Mutating a minibinder against an HTH AsnC-type protein

The target is an HTH AsnC-type domain-containing protein from Gammaproteobacteria, and the sequence used here may be one domain of it.

Target sequence: MKRLLDPQDERILAALTANAKISHAELGLKVHLSRNAVRQRIDRLERDGAIQGYTIVAGEGRNPSPPITAIIFVYRHDRMRGDDVVNGIKSIPEVTMCEVMSGEFDLMVRIEAVHAERVHLVWKMIAAMPGVENTVTTFVLSQLV

Starting minibinder, 73 residues: SMSREELLARIQEAMENAPELFGPLAREYIKQEHPELSEKQLENAVKYFSALVRFARKNGDVEFLRTIFEALQ

Folding the sequences together gives this model.
Amino acid sequence: MKRLLDPQDERILAALTANAKISHAELGLKVHLSRNAVRQRIDRLERDGAIQGYTIVAGEGRNPSPPITAIIFVYRHDRMRGDDVVNGIKSIPEVTMCEVMSGEFDLMVRIEAVHAERVHLVWKMIAAMPGVENTVTTFVLSQLV
Amino acid sequence: SMSREELLARIQEAMENAPELFGPLAREYIKQEHPELSEKQLENAVKYFSALVRFARKNGDVEFLRTIFEALQ
């Protein structure tokens, strides 16, 4: 059973989310705890799974072969019977996002693939799924944020 | 300089009949329609569309070619 987060735990998580390199001493000043108390709370948050890990925001040089990014809008024939479409989309490794859009029939599916062959295959798989009535596809020319 | 309509007509013809002309035409079109793109972004976009067109043609997939053309517009 996971321990409930108290308000200090939540403040620590928020501070680490904003700056994961913040020192325990600086964090203690922000949340009014000693450095050792902050360290003990962070260790517990990691053990309990409230912190599952740390990552970086990598620069462009890390990915010298940028992927082709496609957006596929999917119109379902029957939204009430569309769960098989969503499950099928979830099984596709190139799919990085699938969101329900406001409106009756729209899913937005984001695909990232290094090779045109995979983009074509994924597009074809989605278009052929039972329950998909129509798709509209566009490609990302640049990402501004 | 060619109009948007002229470029699209030539792009569509190149996709169908002269794929070696697609890259230069697509570059001109994308630069005209999206002048804010850097040279690197433009180069990447032309590379990706060219790869998509080449693969669609290799597989004889007329519907995917149409999808690519509609995505350019």
């Amino acid at each position: 059973m996971k321990r409930l987060l108290d308000p200090q735990d939540e403040r620590i998580l928020a501070a680490l989310t904003a700056n994961a390199k913040i020192s325990h001493a600086e964090l203690g000043l922000k949340v009014h705890l000693s450095r050792n108390a902050v360290r003990q709370r962070i260790d517990r948050l990691e053990r309990d799974g409230a912190i599952q890990g740390y990552t970086i925001v990598a620069g462009e040089g890390r990915n010298p072969s940028p992927p082709i990014t496609a957006i596929i809008f999917v119109y379902r024939h029957d939204r009430m019977r569309g769960d098989d479409v969503v499950n099928g989309i979830k099984s596709i490794p190139e799919v990085t996002m699938c969101e329900v859009m406001s409106g009756e029939f729209d899913l937005m599916v984001r695909i990232e693939a290094v090779h045109a062959e995979r983009v074509h295959l994924v597009w074809k798989m989605i278009a052929a799924m039972p329950g998909v009535e129509n798709t509209v596809t566009t490609f990302v020319l640049s990402q501004l944020v | 300089s060619m109009s948007r309509e002229e470029l699209l007509a030539r792009i569509q013809e190149a996709m169908e009949n002269a794929p070696e002309l697609f890259g230069p035409l697509a570059r001109e079109y994308i630069k005209q329609e999206h002048p804010e793109l850097s040279e690197k972004q433009l180069e990447n976009a032309v590379k990706y569309f060219s790869a998509l067109v080449r693969f669609a043609r290799k597989n004889g997939d007329v519907e995917f070619l149409r999808t690519i053309f509609e995505a350019l517009q």

The site on the target includes a helical face (Ala116, Glu117, Val119, His120, Trp123, Lys124), strand residues (Ile68, Thr137, Thr138, Phe139) and loop residues (Ser65, Pro66, Pro67, Leu141, Ser142). The binder meets it with helices 3 and 4 and nearby loops.

All structures and outcomes here are computed predictions, and none rests on a measured affinity. Every mutation is in the binder, and each mutant is compared with the baseline, the best design so far.

1. Phe64, on binder helix 4, rests against target His120 and Trp123. Would Phe64Gln hurt the binder's grip on the target? Prediction: Yes, it would greatly weaken binding. The mutant cannot be placed reliably on the target, so its contacts are unknown. A flexible, polar amide is probably a poor substitute for a phenyl ring beside these aromatic side chains.

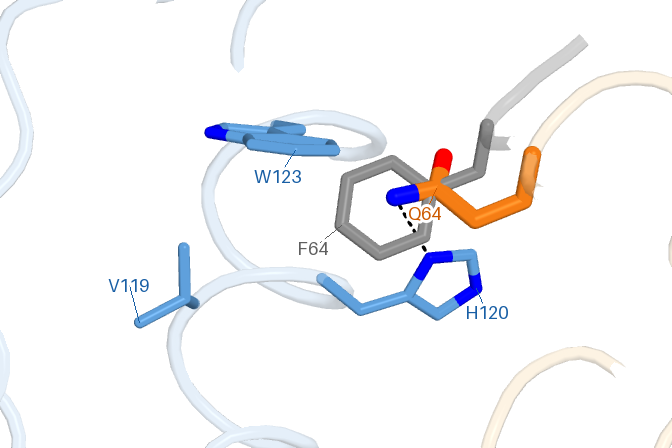
Phe64Gln near target Val119, His120 and Trp123, with the old side chain in gray, the new one in orange and target residues in blue. Here and below, any dashes link polar atoms that lie close in one sampled model; only those that persist from model to model count as bonds in the text.

2. Ala45, on binder helix 3, only grazes target Leu141. What is the expected binding outcome of Ala45Lys? Prediction: Likely impaired relative to the baseline. Lysine makes fuller contact with Leu141, but bringing a charge close to a hydrophobic side chain may cost more than the contact returns. Ala45 stays.

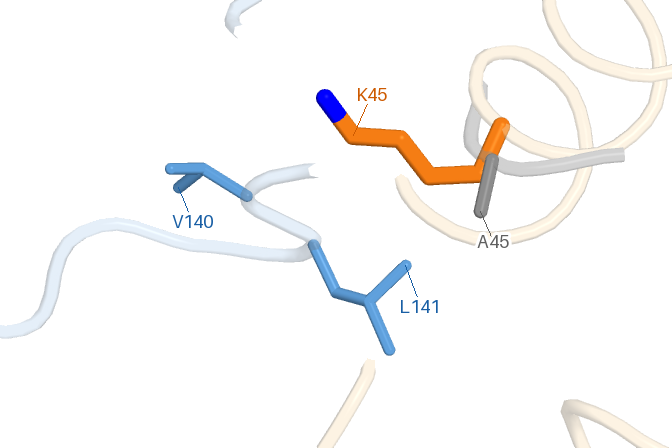
Ala45Lys with target Val140 and Leu141.

3. Is Phe64Tyr, which adds a hydroxyl to the binder ring lying against target His120 and Trp123, bad news for binding? Prediction: Yes, very bad news. Tyrosine keeps both partners, and binder Asn59 now reaches His120, so the contacts do not explain the loss. One possibility is that the hydroxyl lacks room or a hydrogen-bonding partner.

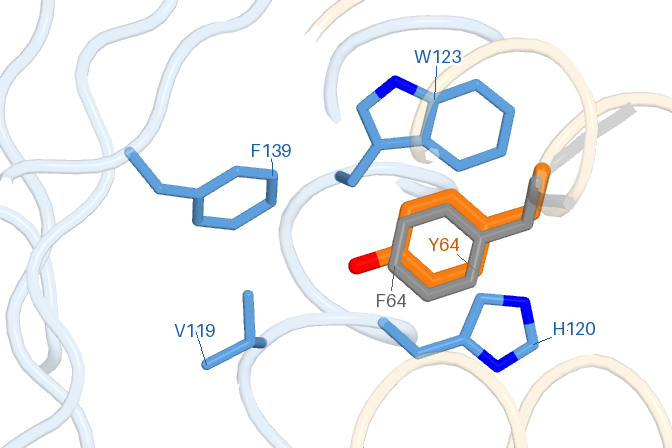
Phe64Tyr among target Val119, His120, Trp123 and Phe139.

4. Tyr48, on binder helix 3, lies along target Pro66, Pro67 and Ile68 and hydrogen-bonds to the Pro66 backbone. True or false: does Tyr48Asn bind less tightly than the baseline? Prediction: False; it binds more tightly. Asparagine touches only Ile68, giving up the prolines and the hydrogen bond. Removing a bulky ring from beside the target loop may let the rest of the helix seat better. Tyr48Asn is carried forward as the new baseline.

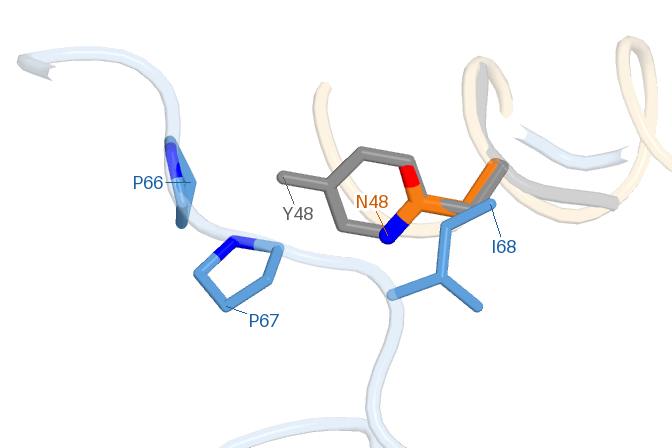
Tyr48Asn beside target Pro66, Pro67 and Ile68.

5. Phe55, on binder helix 3, leans on target Glu117 and His120. Would Phe55Thr loosen the binder's hold? Prediction: No, it would improve it. Threonine keeps both neighbors and adds target Ala116, while binder Asn59 comes against His120. A small, partly polar side chain plausibly suits this polar stretch and lets the helices approach each other. The baseline now carries Tyr48Asn and Phe55Thr.

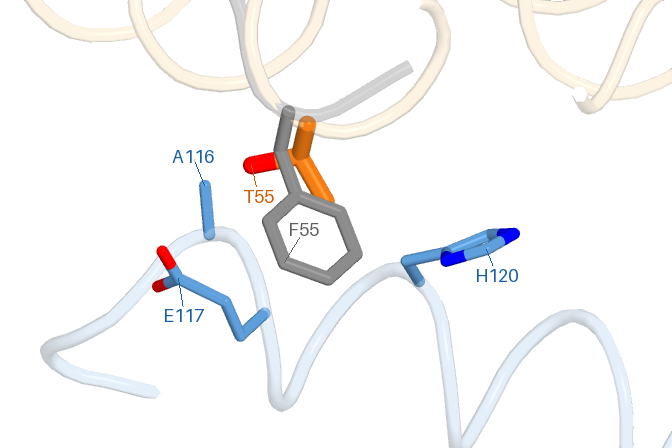
Phe55Thr with target Ala116, Glu117 and His120.

6. What binding outcome is expected for Phe64Leu, which replaces the binder ring against target His120 and Trp123 with a branched aliphatic group? Prediction: Likely much impaired relative to the baseline. Leucine still meets both residues. Elsewhere, binder Ile30 and Ala45 reach target Leu141, and binder Asn44 reaches target Pro66. Hydrophobicity alone seems insufficient at position 64, where a flat ring may fit the aromatic neighbors better.

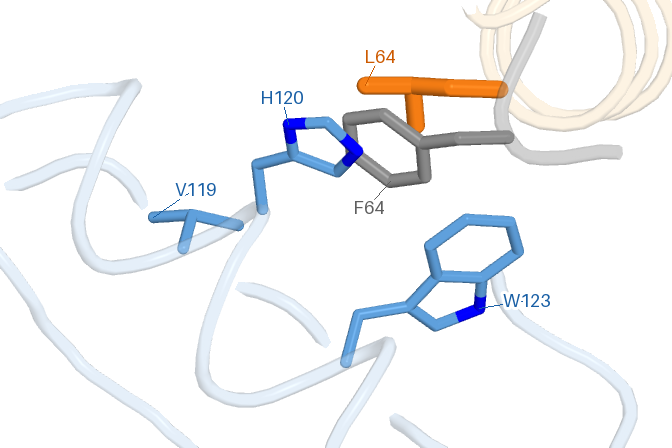
Phe64Leu near target Val119, His120 and Trp123.

7. Phe64Arg puts a long, positively charged side chain where the binder's phenyl ring meets target His120 and Trp123. Is that bad news for binding? Prediction: Yes, binding is far weaker. No trustworthy bound arrangement emerges. Arginine can stack on aromatic rings, but here its charge may be costly to bury, particularly near target Lys124.

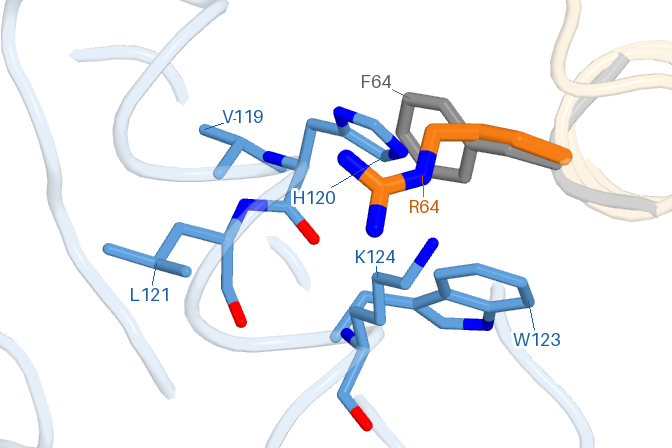
Phe64Arg laid onto the baseline's pose, with target Val119, His120, Leu121, Trp123 and Lys124.

8. Asp61, in the binder loop between helices 3 and 4, touches target His120 and hydrogen-bonds to it. True or false: does Asp61His bind less tightly than the baseline? Prediction: True, much less tightly. Histidine remains against His120, but the hydrogen bond disappears. Losing that bond, together with the negative charge, is the likely cause.

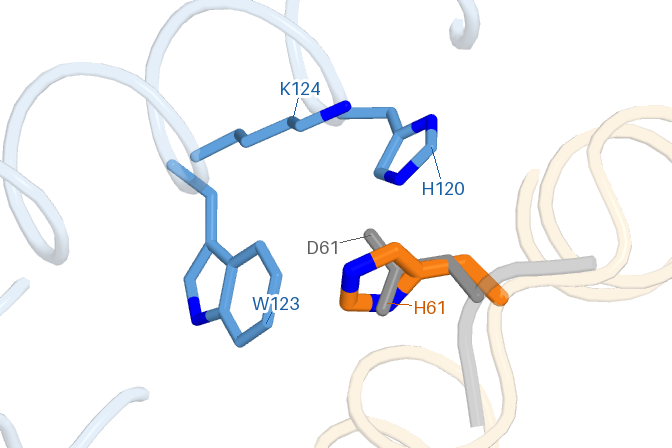
Asp61His with target His120, Trp123 and Lys124.

9. Would Phe64Ile, which swaps the binder ring on target His120 and Trp123 for a beta-branched side chain, hurt the grip? Prediction: Yes, it would weaken binding severely. Isoleucine touches both residues and target Lys124. Binder Ile30 and Asn44 gain target Leu141 and Pro66, respectively, and binder Gln41 hydrogen-bonds to target Ser142. However, binder Asn59 and Asp61 both leave His120, suggesting that the altered shape disturbs the neighboring loop and its hydrogen bond.

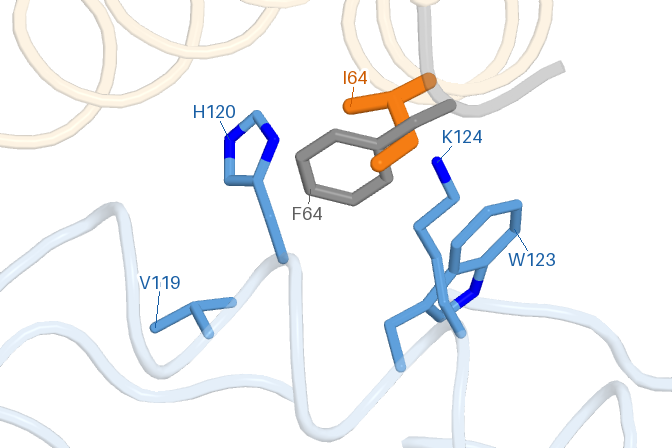
Phe64Ile among target Val119, His120, Trp123 and Lys124.

10. Ala71, on binder helix 4, sits against target Phe139. How is Ala71Leu expected to compare with the baseline? Prediction: Binding is likely much impaired. Leucine spans target Thr137, Thr138 and Phe139, and contacts appear elsewhere, including binder Phe64 with Phe139. Yet binder Thr67 loses target Trp123 and Thr137. The extra bulk may wedge this part of helix 4 away from the surface.

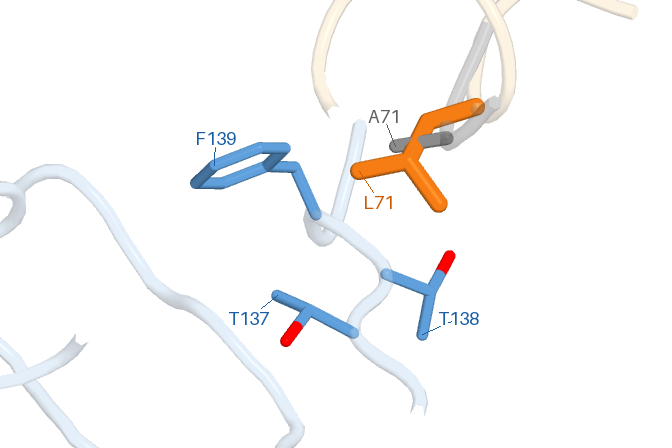
Ala71Leu beside target Thr137, Thr138 and Phe139.

11. Leu37, in a binder loop, contacts target Leu141. Is Leu37Trp bad news for binding? Prediction: Yes, the loss is large. Tryptophan covers Leu141 and target Ser142, and binder Gln41 and Asn59 gain hydrogen bonds to Ser142 and target His120, respectively. Binder His34 loses Leu141 as binder Phe49 gains it. The big indole may crowd this corner, although the contacts alone do not account for so large a drop.

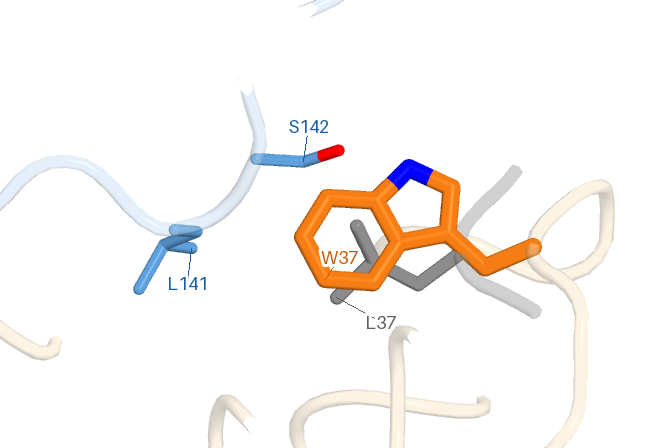
Leu37Trp with target Leu141 and Ser142.

12. Phe49, on binder helix 3, meets target Phe139. True or false: does Phe49Leu bind less tightly than the baseline? Prediction: False; binding is roughly equal. Leucine keeps the Phe139 contact. Target Leu141 exchanges binder Leu37 for binder Ile30 and Ala45, and binder Gln41 hydrogen-bonds to target Ser142. A nonaromatic hydrophobic group apparently serves here too, but with no clear gain the baseline keeps Phe49.

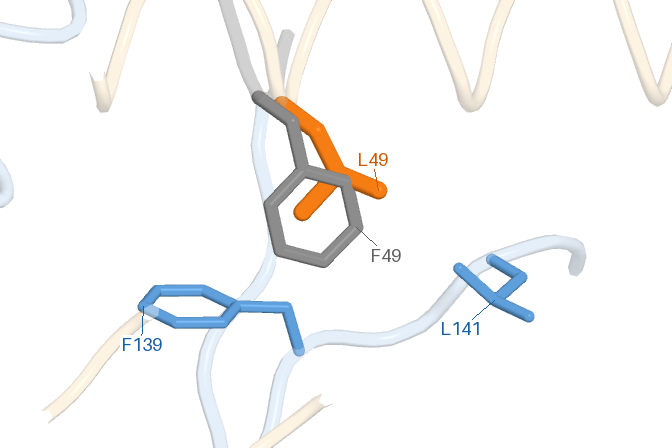
Phe49Leu near target Phe139 and Leu141.

13. Binder Phe64 still lies against target His120 and Trp123 now that Asn48 and Thr55 are in place. Would Phe64Gln hurt binding in this background? Prediction: Yes, it would weaken it greatly. As with the first mutant, there is no dependable model of the complex. The improvements on helix 3 do not seem to relieve the need for this ring.

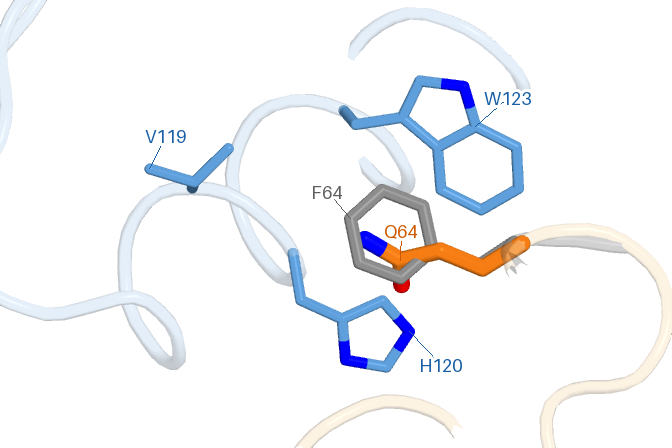
Phe64Gln laid onto the baseline's pose, with target Val119, His120 and Trp123.

14. Leu52, on binder helix 3, nestles among target Ala116, Val119 and Phe139. What is the expected outcome of Leu52Glu? Prediction: Binding is likely far poorer than the baseline's. The mutant's position on the target is uncertain. These target side chains are all nonpolar, so a carboxylate would presumably shed water without finding a polar partner in return.

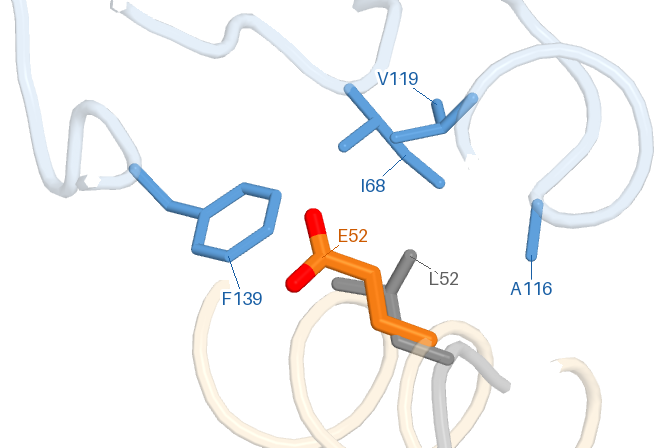
Leu52Glu laid onto the baseline's pose, with target Ile68, Ala116, Val119 and Phe139.

15. Asp61Glu lengthens the acidic binder side chain that hydrogen-bonds to target His120. Is this bad news for binding? Prediction: Yes, binding is weaker. Glutamate touches His120 without the bond, although binder Asn59 now forms one there and binder Phe64 reaches target Val119. The drop is smaller than with histidine, suggesting that the charge helps but that aspartate's shorter reach matters as well.

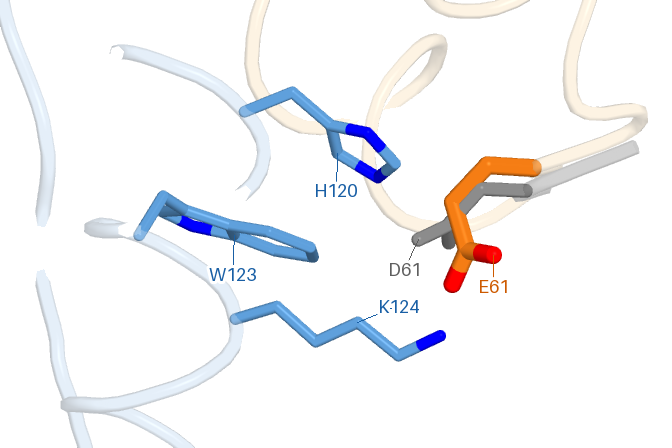
Asp61Glu beside target His120, Trp123 and Lys124.

16. Asp61Tyr replaces the same binder aspartate, bonded to target His120, with a large neutral ring. True or false: does this mutant bind less tightly? Prediction: True, far less tightly than the baseline. Tyrosine touches His120 but hydrogen-bonds to target Glu117 instead, and binder Thr55 and Asn59 lose His120. New contacts at target Pro66, Leu141 and Ser142 apparently cannot offset the disruption around that histidine.

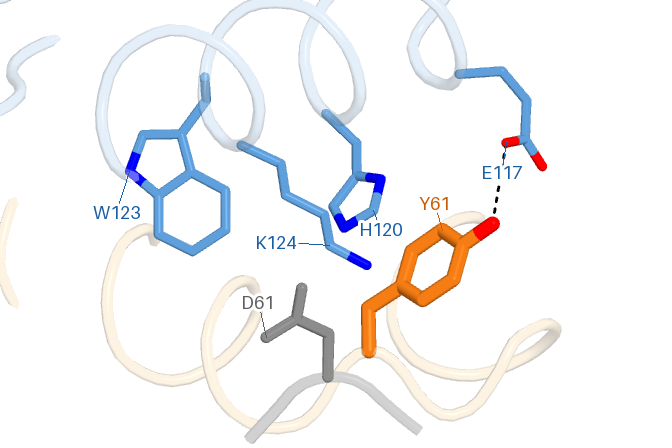
Asp61Tyr with target Glu117, His120, Trp123 and Lys124.

17. Binder Ala45 just brushes target Leu141. Would Ala45Val hurt the binder's grip? Prediction: No, binding should hold steady. Valine contacts Leu141 more fully, as lysine does, but without the penalty. This suggests that lysine's charge or length is the trouble, and that extra contact here earns little. The baseline keeps Ala45.

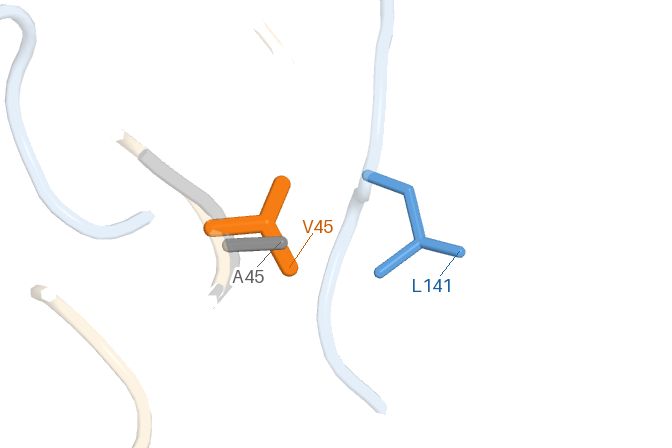
Ala45Val beside target Leu141.

18. Leu52Ala trims the binder side chain among target Ala116, Val119 and Phe139 to a methyl group. What binding outcome is expected? Prediction: Likely severely impaired relative to the baseline. No convincing placement on the target is found. Alanine is nonpolar and favors helices, so the probable fault is the space it leaves unfilled.

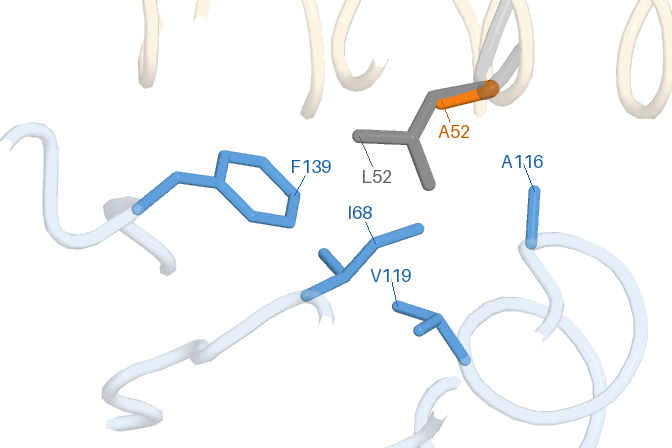
Leu52Ala laid onto the baseline's pose, with target Ile68, Ala116, Val119 and Phe139.

19. Is Leu52Val, which puts a shorter, beta-branched binder residue where leucine meets target Ala116, Val119 and Phe139, bad news for binding? Prediction: Yes, binding weakens. Valine keeps Val119 and Phe139 and picks up target Ile68, but loses Ala116. New hydrogen bonds from binder Gln41 and Asn59 to target Ser142 and His120 do not make up the difference. Valine probably fills part of leucine's space, which would explain why it costs less than alanine.

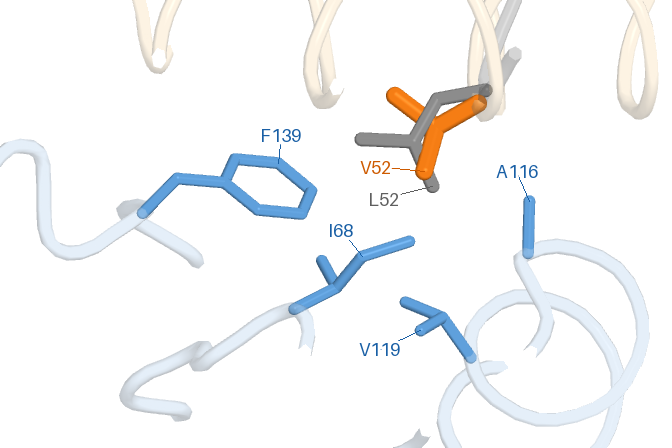
Leu52Val among target Ile68, Ala116, Val119 and Phe139.

The best design overall carries Tyr48Asn and Phe55Thr. It is predicted to bind far better than the starting design, and its interface is modelled with confidence.

Final sequence: SMSREELLARIQEAMENAPELFGPLAREYIKQEHPELSEKQLENAVKNFSALVRTARKNGDVEFLRTIFEALQ

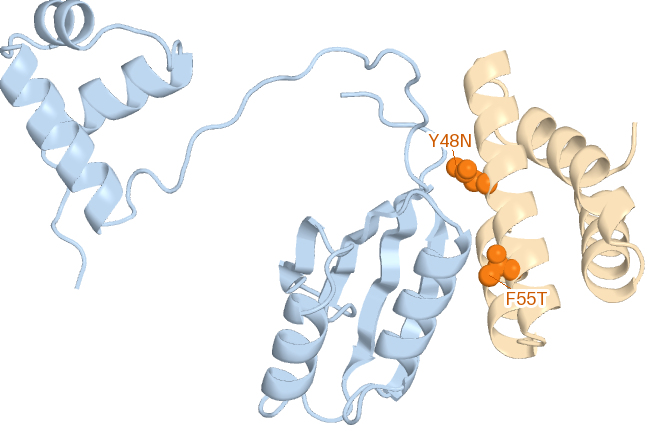
The whole final complex, with the target in pale blue, the binder in pale orange and the side chains from Tyr48Asn and Phe55Thr as orange spheres.

The predictions favor an interface carried by binder Leu52, Asp61 and Phe64. Position 52 needs a hydrophobic side chain long enough to span target Ala116, Val119 and Phe139. Position 61 does best with aspartate, the only residue tried there that hydrogen-bonds to target His120. Position 64 calls for a plain phenyl ring against target His120 and Trp123, since every replacement tried, even tyrosine, is predicted to bind far worse.

At binder positions 48 and 55, the predictions favor the smaller, polar asparagine and threonine over the original aromatic rings. Leucine at 49 and valine at 45 are tolerated. The binder changes to avoid are added bulk at 37 and 71, lysine at 45, and a charged or shortened side chain at 52. Extra contacts alone are a poor guide for this target, because many mutants gain them while their predicted binding falls.